# Nanobody variants against a Hyphomicrobiales KTSC domain-containing protein

Target, a KTSC domain-containing protein from Hyphomicrobiales: MSIPDRELETSPLGGAITRDGQTVTVHIYRFAYTEDEWTLEVVGIDRSHIVWDETFESDLDAYEAFERAVAKDGIRSLTEDAPAGH

Starting nanobody, numbered sequentially: QVQLVESGGGLVQPGGSLRLSCAASGFNFRSGIMNWVRQPPGKGLEWVSGILLGAGSSTYADSVEGRFTIIRDNDKKMVYLQMTSLKTEDTAVYYCAREEIDPFSGRFSGIEVEGQGTQVTVSS

Predicted complex (target, then binder):
Amino acid sequence: MSIPDRELETSPLGGAITRDGQTVTVHIYRFAYTEDEWTLEVVGIDRSHIVWDETFESDLDAYEAFERAVAKDGIRSLTEDAPAGH
Amino acid sequence: QVQLVESGGGLVQPGGSLRLSCAASGFNFRSGIMNWVRQPPGKGLEWVSGILLGAGSSTYADSVEGRFTIIRDNDKKMVYLQMTSLKTEDTAVYYCAREEIDPFSGRFSGIEVEGQGTQVTVSS
Repeated sequence: MSIPDRELETSPLGGAITRDGQTVTVHIYRFAYTEDEWTLEVVGIDRSHIVWDETFESDLDAYEAFERAVAKDGIRSLTEDAPAGH
Repeated sequence: QVQLVESGGGLVQPGGSLRLSCAASGFNFRSGIMNWVRQPPGKGLEWVSGILLGAGSSTYADSVEGRFTIIRDNDKKMVYLQMTSLKTEDTAVYYCAREEIDPFSGRFSGIEVEGQGTQVTVSS
């Protein structure tokens, strides 16, 4: 099925990031060829998913939100089970 | 264990409006993309619209842009397709289908229809 206008744009600011012996993958993405704001999603090796409620005007803003979360709560807070009903 | 249940179809006149619903369970509703696809009589599947479940941004096939709106309600785990200015060529069985995103490649997992769909018939 060919789906024009449905390609993703992924930011090179994302990727595998290891801190304190824990590795997560940071994904910063939006639909390609749009002016949409960016989604920030962090996936642990254990397949936990954390998706921020807010979106970001730039991929740099999304990356900085990830860094603030790590600085505040540590990377292990991002590798636990996805919050179900938090 | 992913479950998607479509509803809200019916018989409408050209120019009419209809809202389809997709009830979802069995996955992290904030992750991935939800799609509406349709199968017109005697034809294959045709993609209609998609929404990033986390961000809420959406895209549309050219044939429906400006007439259809895809909507999510994350609290209720629902996706809707609001259809207006319906045409006879919109007659089809409509399905919702979820896709996971491969974050390394930016590619989608592929659309796999699992529900029974909901029939939309546009006829005068």

All structures and outcomes here were predicted rather than measured, and real binding may differ.

## The binder's framework and CDR3

As a result of G50->H, predicted affinity fell below that of the starting design, which remained the template. Binder G50 had made no consistent contact, and the histidine could not be placed reliably. It may have lacked room, but the contacts did not establish a cause.

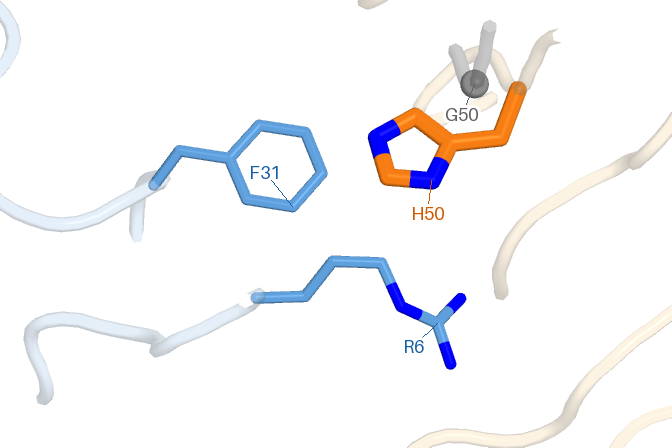
G50->H near target R6 and F31, with the old side chain gray, the new one orange and target residues blue. Only one of the repeated predictions is pictured each time, with dashes for its possible hydrogen bonds; the discussion ignores those that don't recur across predictions.

The F104->G substitution enhanced predicted affinity, and this mutant became the template. Binder F104, in CDR3, had rested against target T25, whereas glycine only grazed target H27. The ring perhaps cost more to accommodate than its contact returned, or glycine let the loop settle more easily.

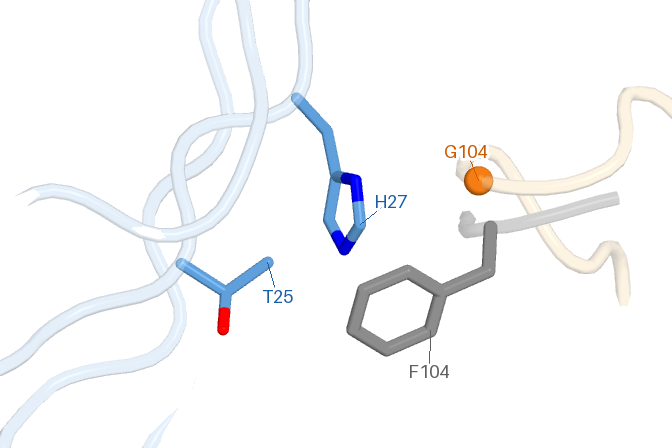
F104->G beside target T25 and H27.

Carrying E99->Y, the binder was impaired in predicted binding relative to the template, so E99 stayed. This CDR3 glutamate formed a salt bridge with target R6, while the tyrosine's placement was uncertain. Removing the negative charge opposite the arginine was the likely cost.

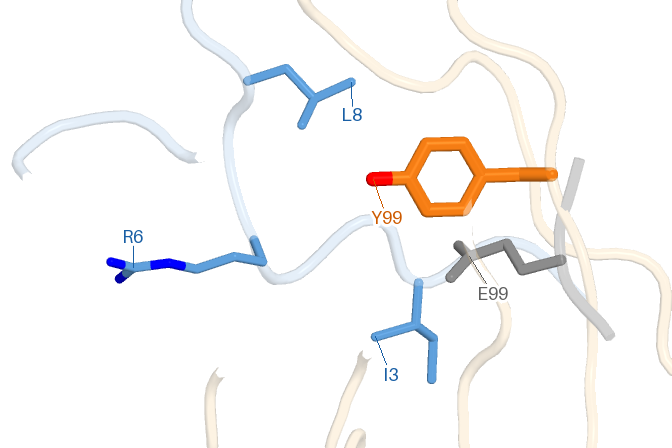
E99->Y with target I3, R6 and L8.

## Around target D36, H27 and F31

For S57->L + G104->Q, modelled binding went down, and neither substitution was kept. In CDR2, binder S57 had touched target F31 and D36, but leucine reached only D36, a poor partner for a hydrophobic side chain. Binder Q104 found no stable contact, and binder R30 lost its packing against target V51. Either substitution could have been responsible.

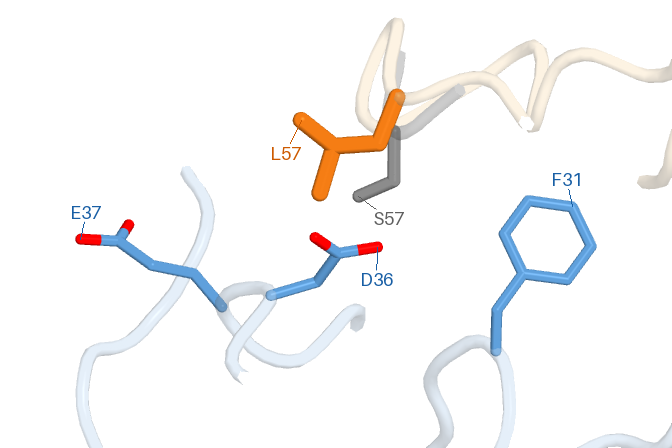
S57->L with target F31, D36 and E37.

As a result of I101->L + G104->Y, predicted affinity was neither clearly gained nor lost, and the template stood. Binder residue 101 traded target L8 and Y29 for H27, E41 and H49, while binder P103 picked up target V43. The tyrosine made no lasting contact. The exchange may have been even, or one substitution may have masked the other's effect.

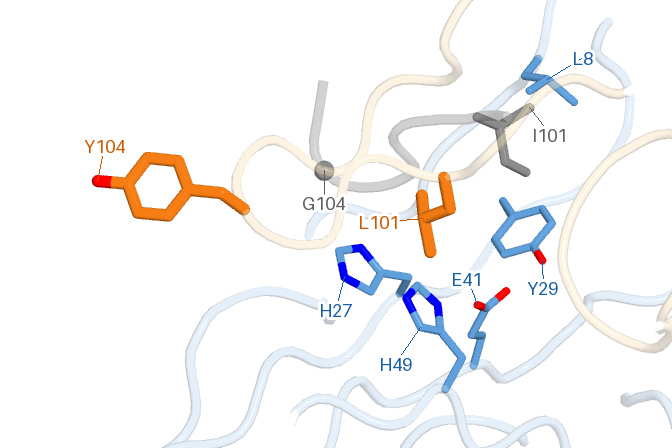
I101->L + G104->Y among target L8, H27, Y29, E41 and H49.

The T59->R substitution was roughly neutral for predicted affinity and was not retained. Both side chains, at the end of CDR2, lay against target F31, and the added charge formed no salt bridge. Elsewhere, binder R30 gained a hydrogen bond to the backbone of target W52, while binder L45 lost touch with target M1.

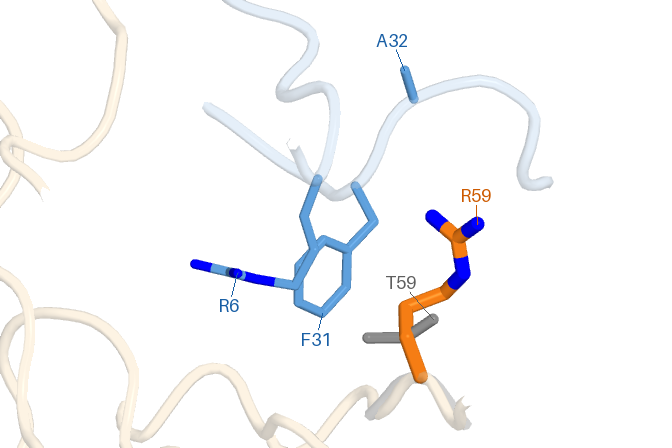
T59->R near target R6, F31 and A32.

## CDR2 and the tip of CDR3

Carrying L53->P + T59->Q, the binder was greatly improved in predicted binding and became the template. Binder L53 had lacked a steady partner, but proline nestled against target Y29 and V51 and made a backbone hydrogen bond to target T39. Binder Q59 kept the contact with target F31. Nearby, binder L52 reached target L8, and binder S57 gained packing against target R30 and a hydrogen bond to the backbone of target F31. Proline plausibly held CDR2 in a complementary shape, although this mutant alone could not separate the substitutions.

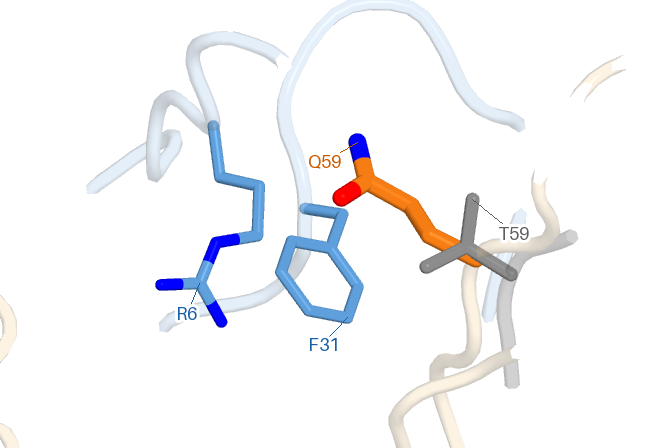
T59->Q beside target R6 and F31.

For G56->N + P103->Y, computed binding went down, leaving the template as it was. Binder Y103 kept target H27 and Y29 and added a hydrogen bond to E41, and binder S31 gained one to target H49. However, binder N56 bonded to target T55 in place of glycine's backbone bond with target E37. The bonds from binder P53 to target T39 and from binder S57 to target F31 also vanished. Disruption of CDR2 seemed to outweigh the new contacts.

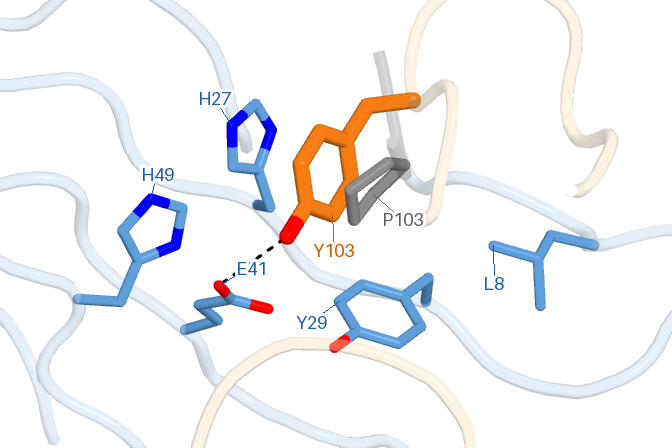
P103->Y among target L8, H27, Y29, E41 and H49.

As a result of G104->L, predicted affinity declined, and glycine stayed. Leucine sat more fully against target H27, but binder P53 lost its bond to target T39, and binder L52 and S57 lost packing against target L8 and R30, respectively. Despite some gains elsewhere, leucine here may have shifted how CDR2 met the target.

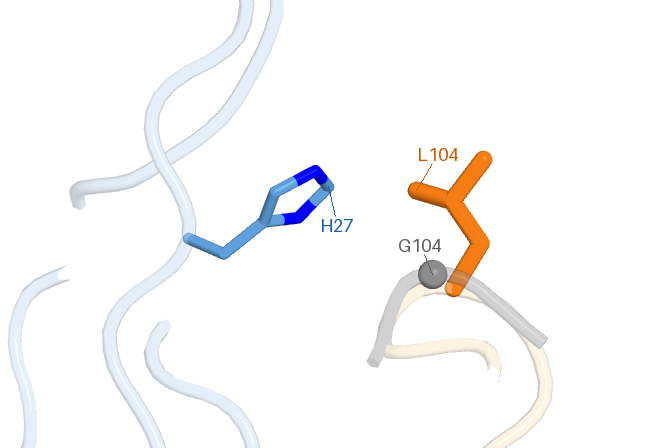
G104->L beside target H27.

The S58->Y substitution was essentially neutral for predicted affinity and was not carried forward. Binder residue 58 hydrogen-bonded to target D36 through its backbone in both cases, which probably explained why the ring mattered so little.

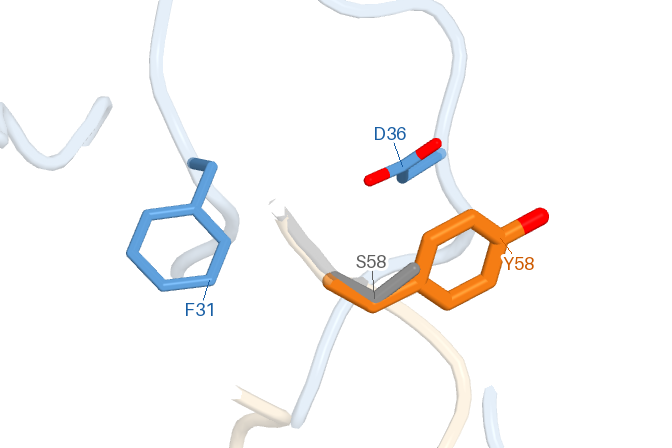
S58->Y with target F31 and D36.

Carrying Q59->T, the binder was about unchanged in predicted binding, and the template kept glutamine. Threonine still met target F31 and also touched target R6. Because this reversal left binder P53 in place, it identified L53->P as the main source of the earlier large gain.

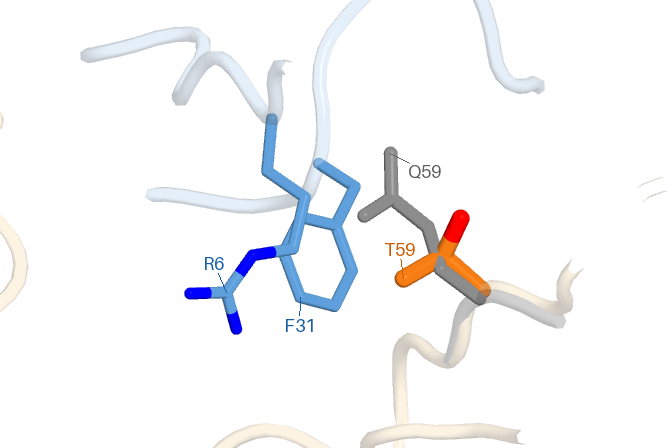
Q59->T beside target R6 and F31.

For A55->G, modelled binding went up, and the mutant became the template. Alanine and glycine alike only brushed target T55, so the contacts did not explain the gain. Glycine permits backbone angles that are unfavorable for alanine and may have eased the CDR2 turn.

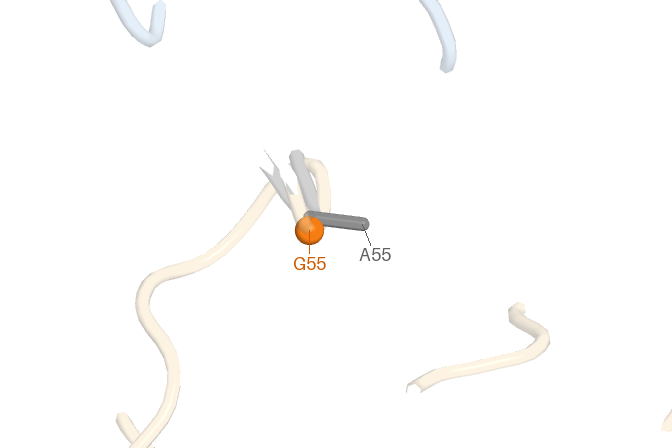
A55->G, with no target residue near enough to be drawn.

## The target's strands and adjoining loops

As a result of S31->P + P103->V, predicted affinity was gained, and both substitutions entered the template. In CDR1, binder S31 had only skimmed target E41, H49 and V51, whereas proline packed against H49 and V51. Binder V103 preserved the contacts with target H27 and Y29. Binder N74 gained a hydrogen bond to target D53, and binder I101 lost contact with target Y29. Closer nonpolar packing by CDR1 was a plausible cause, but neither substitution was tested alone.

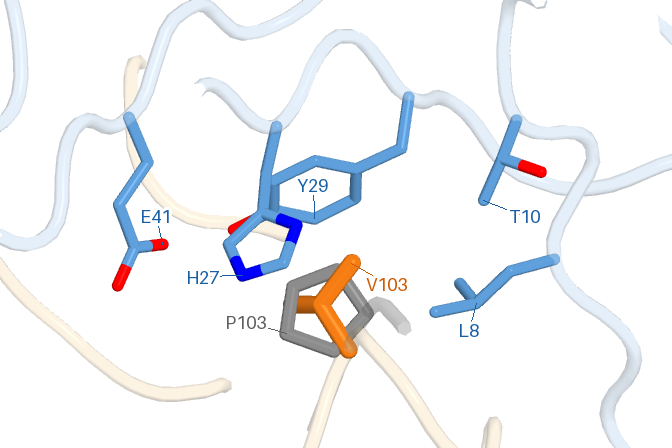
P103->V among target L8, T10, H27, Y29 and E41.

The G56->Y + S58->V substitutions reduced predicted affinity and were dropped. The tyrosine lay against target D36, E37 and T55 but lacked glycine's backbone bond with E37, and the valine lost serine's backbone bond to target D36. Bonds from binder P53 to target T39 and from binder N74 to target D53 also disappeared. Side-chain packing appeared to be a poor replacement for these hydrogen bonds.

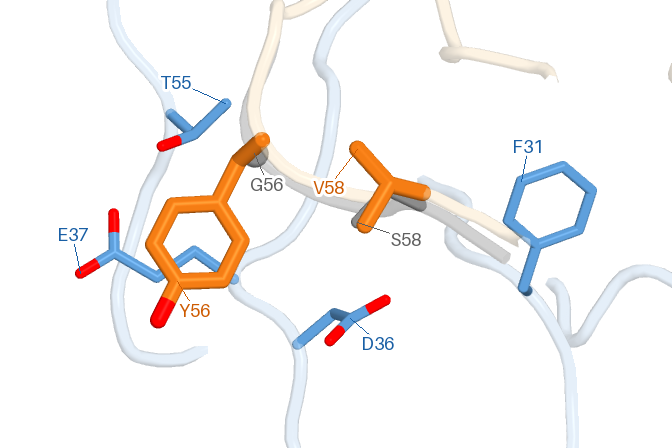
G56->Y + S58->V with target F31, D36, E37 and T55.

Carrying R30->Q + G56->P, the binder was impaired in predicted binding, and the template was retained. Binder Q30 still touched target V51 and bonded to its backbone, but the neutral amide gave up arginine's salt bridge with target D53. Binder P56 leaned on target T55, and the backbone bonds from binder residues 56 and 58 to target E37 and D36 were lost. The missing charge, proline's constrained backbone or both could have accounted for the decline.

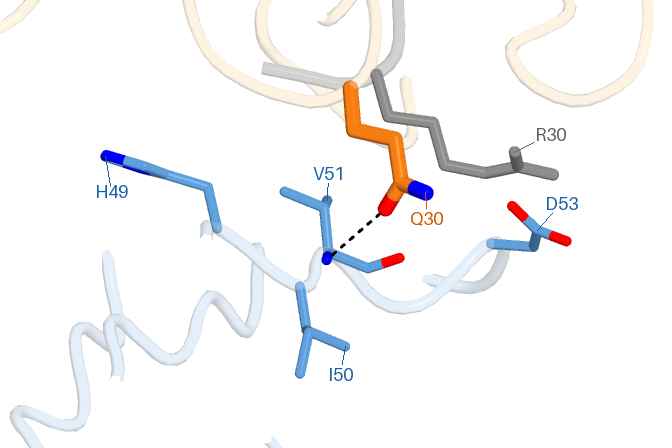
R30->Q near target H49, I50, V51 and D53.

For V103->D, computed binding went down, so valine stayed. Aspartate hydrogen-bonded to target H27 but no longer packed against target Y29, although binder I101 regained contact there. A carboxylate is costly to strip of water and may have been repelled by nearby target E41.

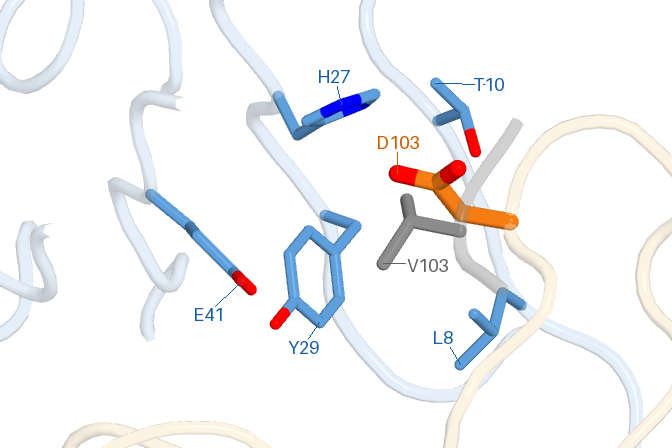
V103->D among target L8, T10, H27, Y29 and E41.

## The whole interface

The best design carried S31->P + L53->P + A55->G + T59->Q + P103->V + F104->G. It was predicted to bind far better than the start, with a confidently modelled interface.

Its sequence: QVQLVESGGGLVQPGGSLRLSCAASGFNFRPGIMNWVRQPPGKGLEWVSGILPGGGSSQYADSVEGRFTIIRDNDKKMVYLQMTSLKTEDTAVYYCAREEIDVGSGRFSGIEVEGQGTQVTVSS

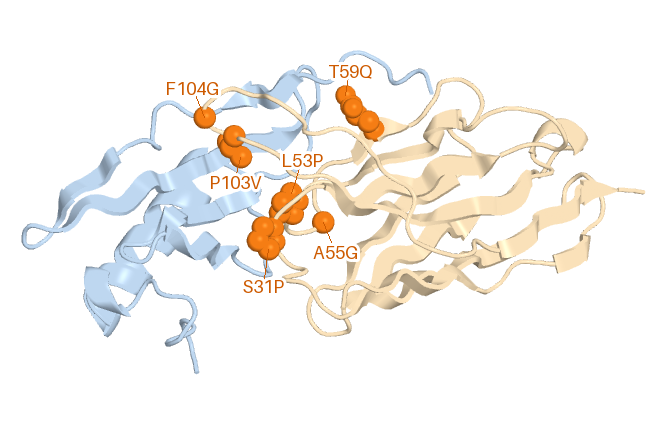
The final complex, with the target pale blue, the binder pale orange and side chains that differ from the start as orange spheres.

The predictions favored a CDR2 that hydrogen-bonded through its backbone, from binder positions 53, 56 and 58 to target T39, E37 and D36. Proline at binder 53, against target Y29 and V51, gave the largest gain. It was accompanied by hydrophobic L52, glycines at 55 and 56, and small, polar S57. Binder position 58 accepted serine or tyrosine, and 59 accepted threonine, arginine or glutamine.

Along the target's strands, the favored binder placed compact nonpolar residues at 31, facing target H49 and V51, and at 103, facing target H27 and Y29, with glycine at 104. Binder R30 and E99 supplied charges opposite target D53 and R6. Hydrophobic binder residues V37, L45, W47, F108 and I111 covered the target's N-terminal segment, though none was varied.

The predictions disfavored histidine at binder 50, tyrosine in place of E99, aspartate at 103, and phenylalanine or leucine at 104. Every mutant that replaced binder G56 also fared worse, although each carried a second substitution. Overall, they favored preserving the backbone bonds of CDR2 over adding side-chain contacts at their expense.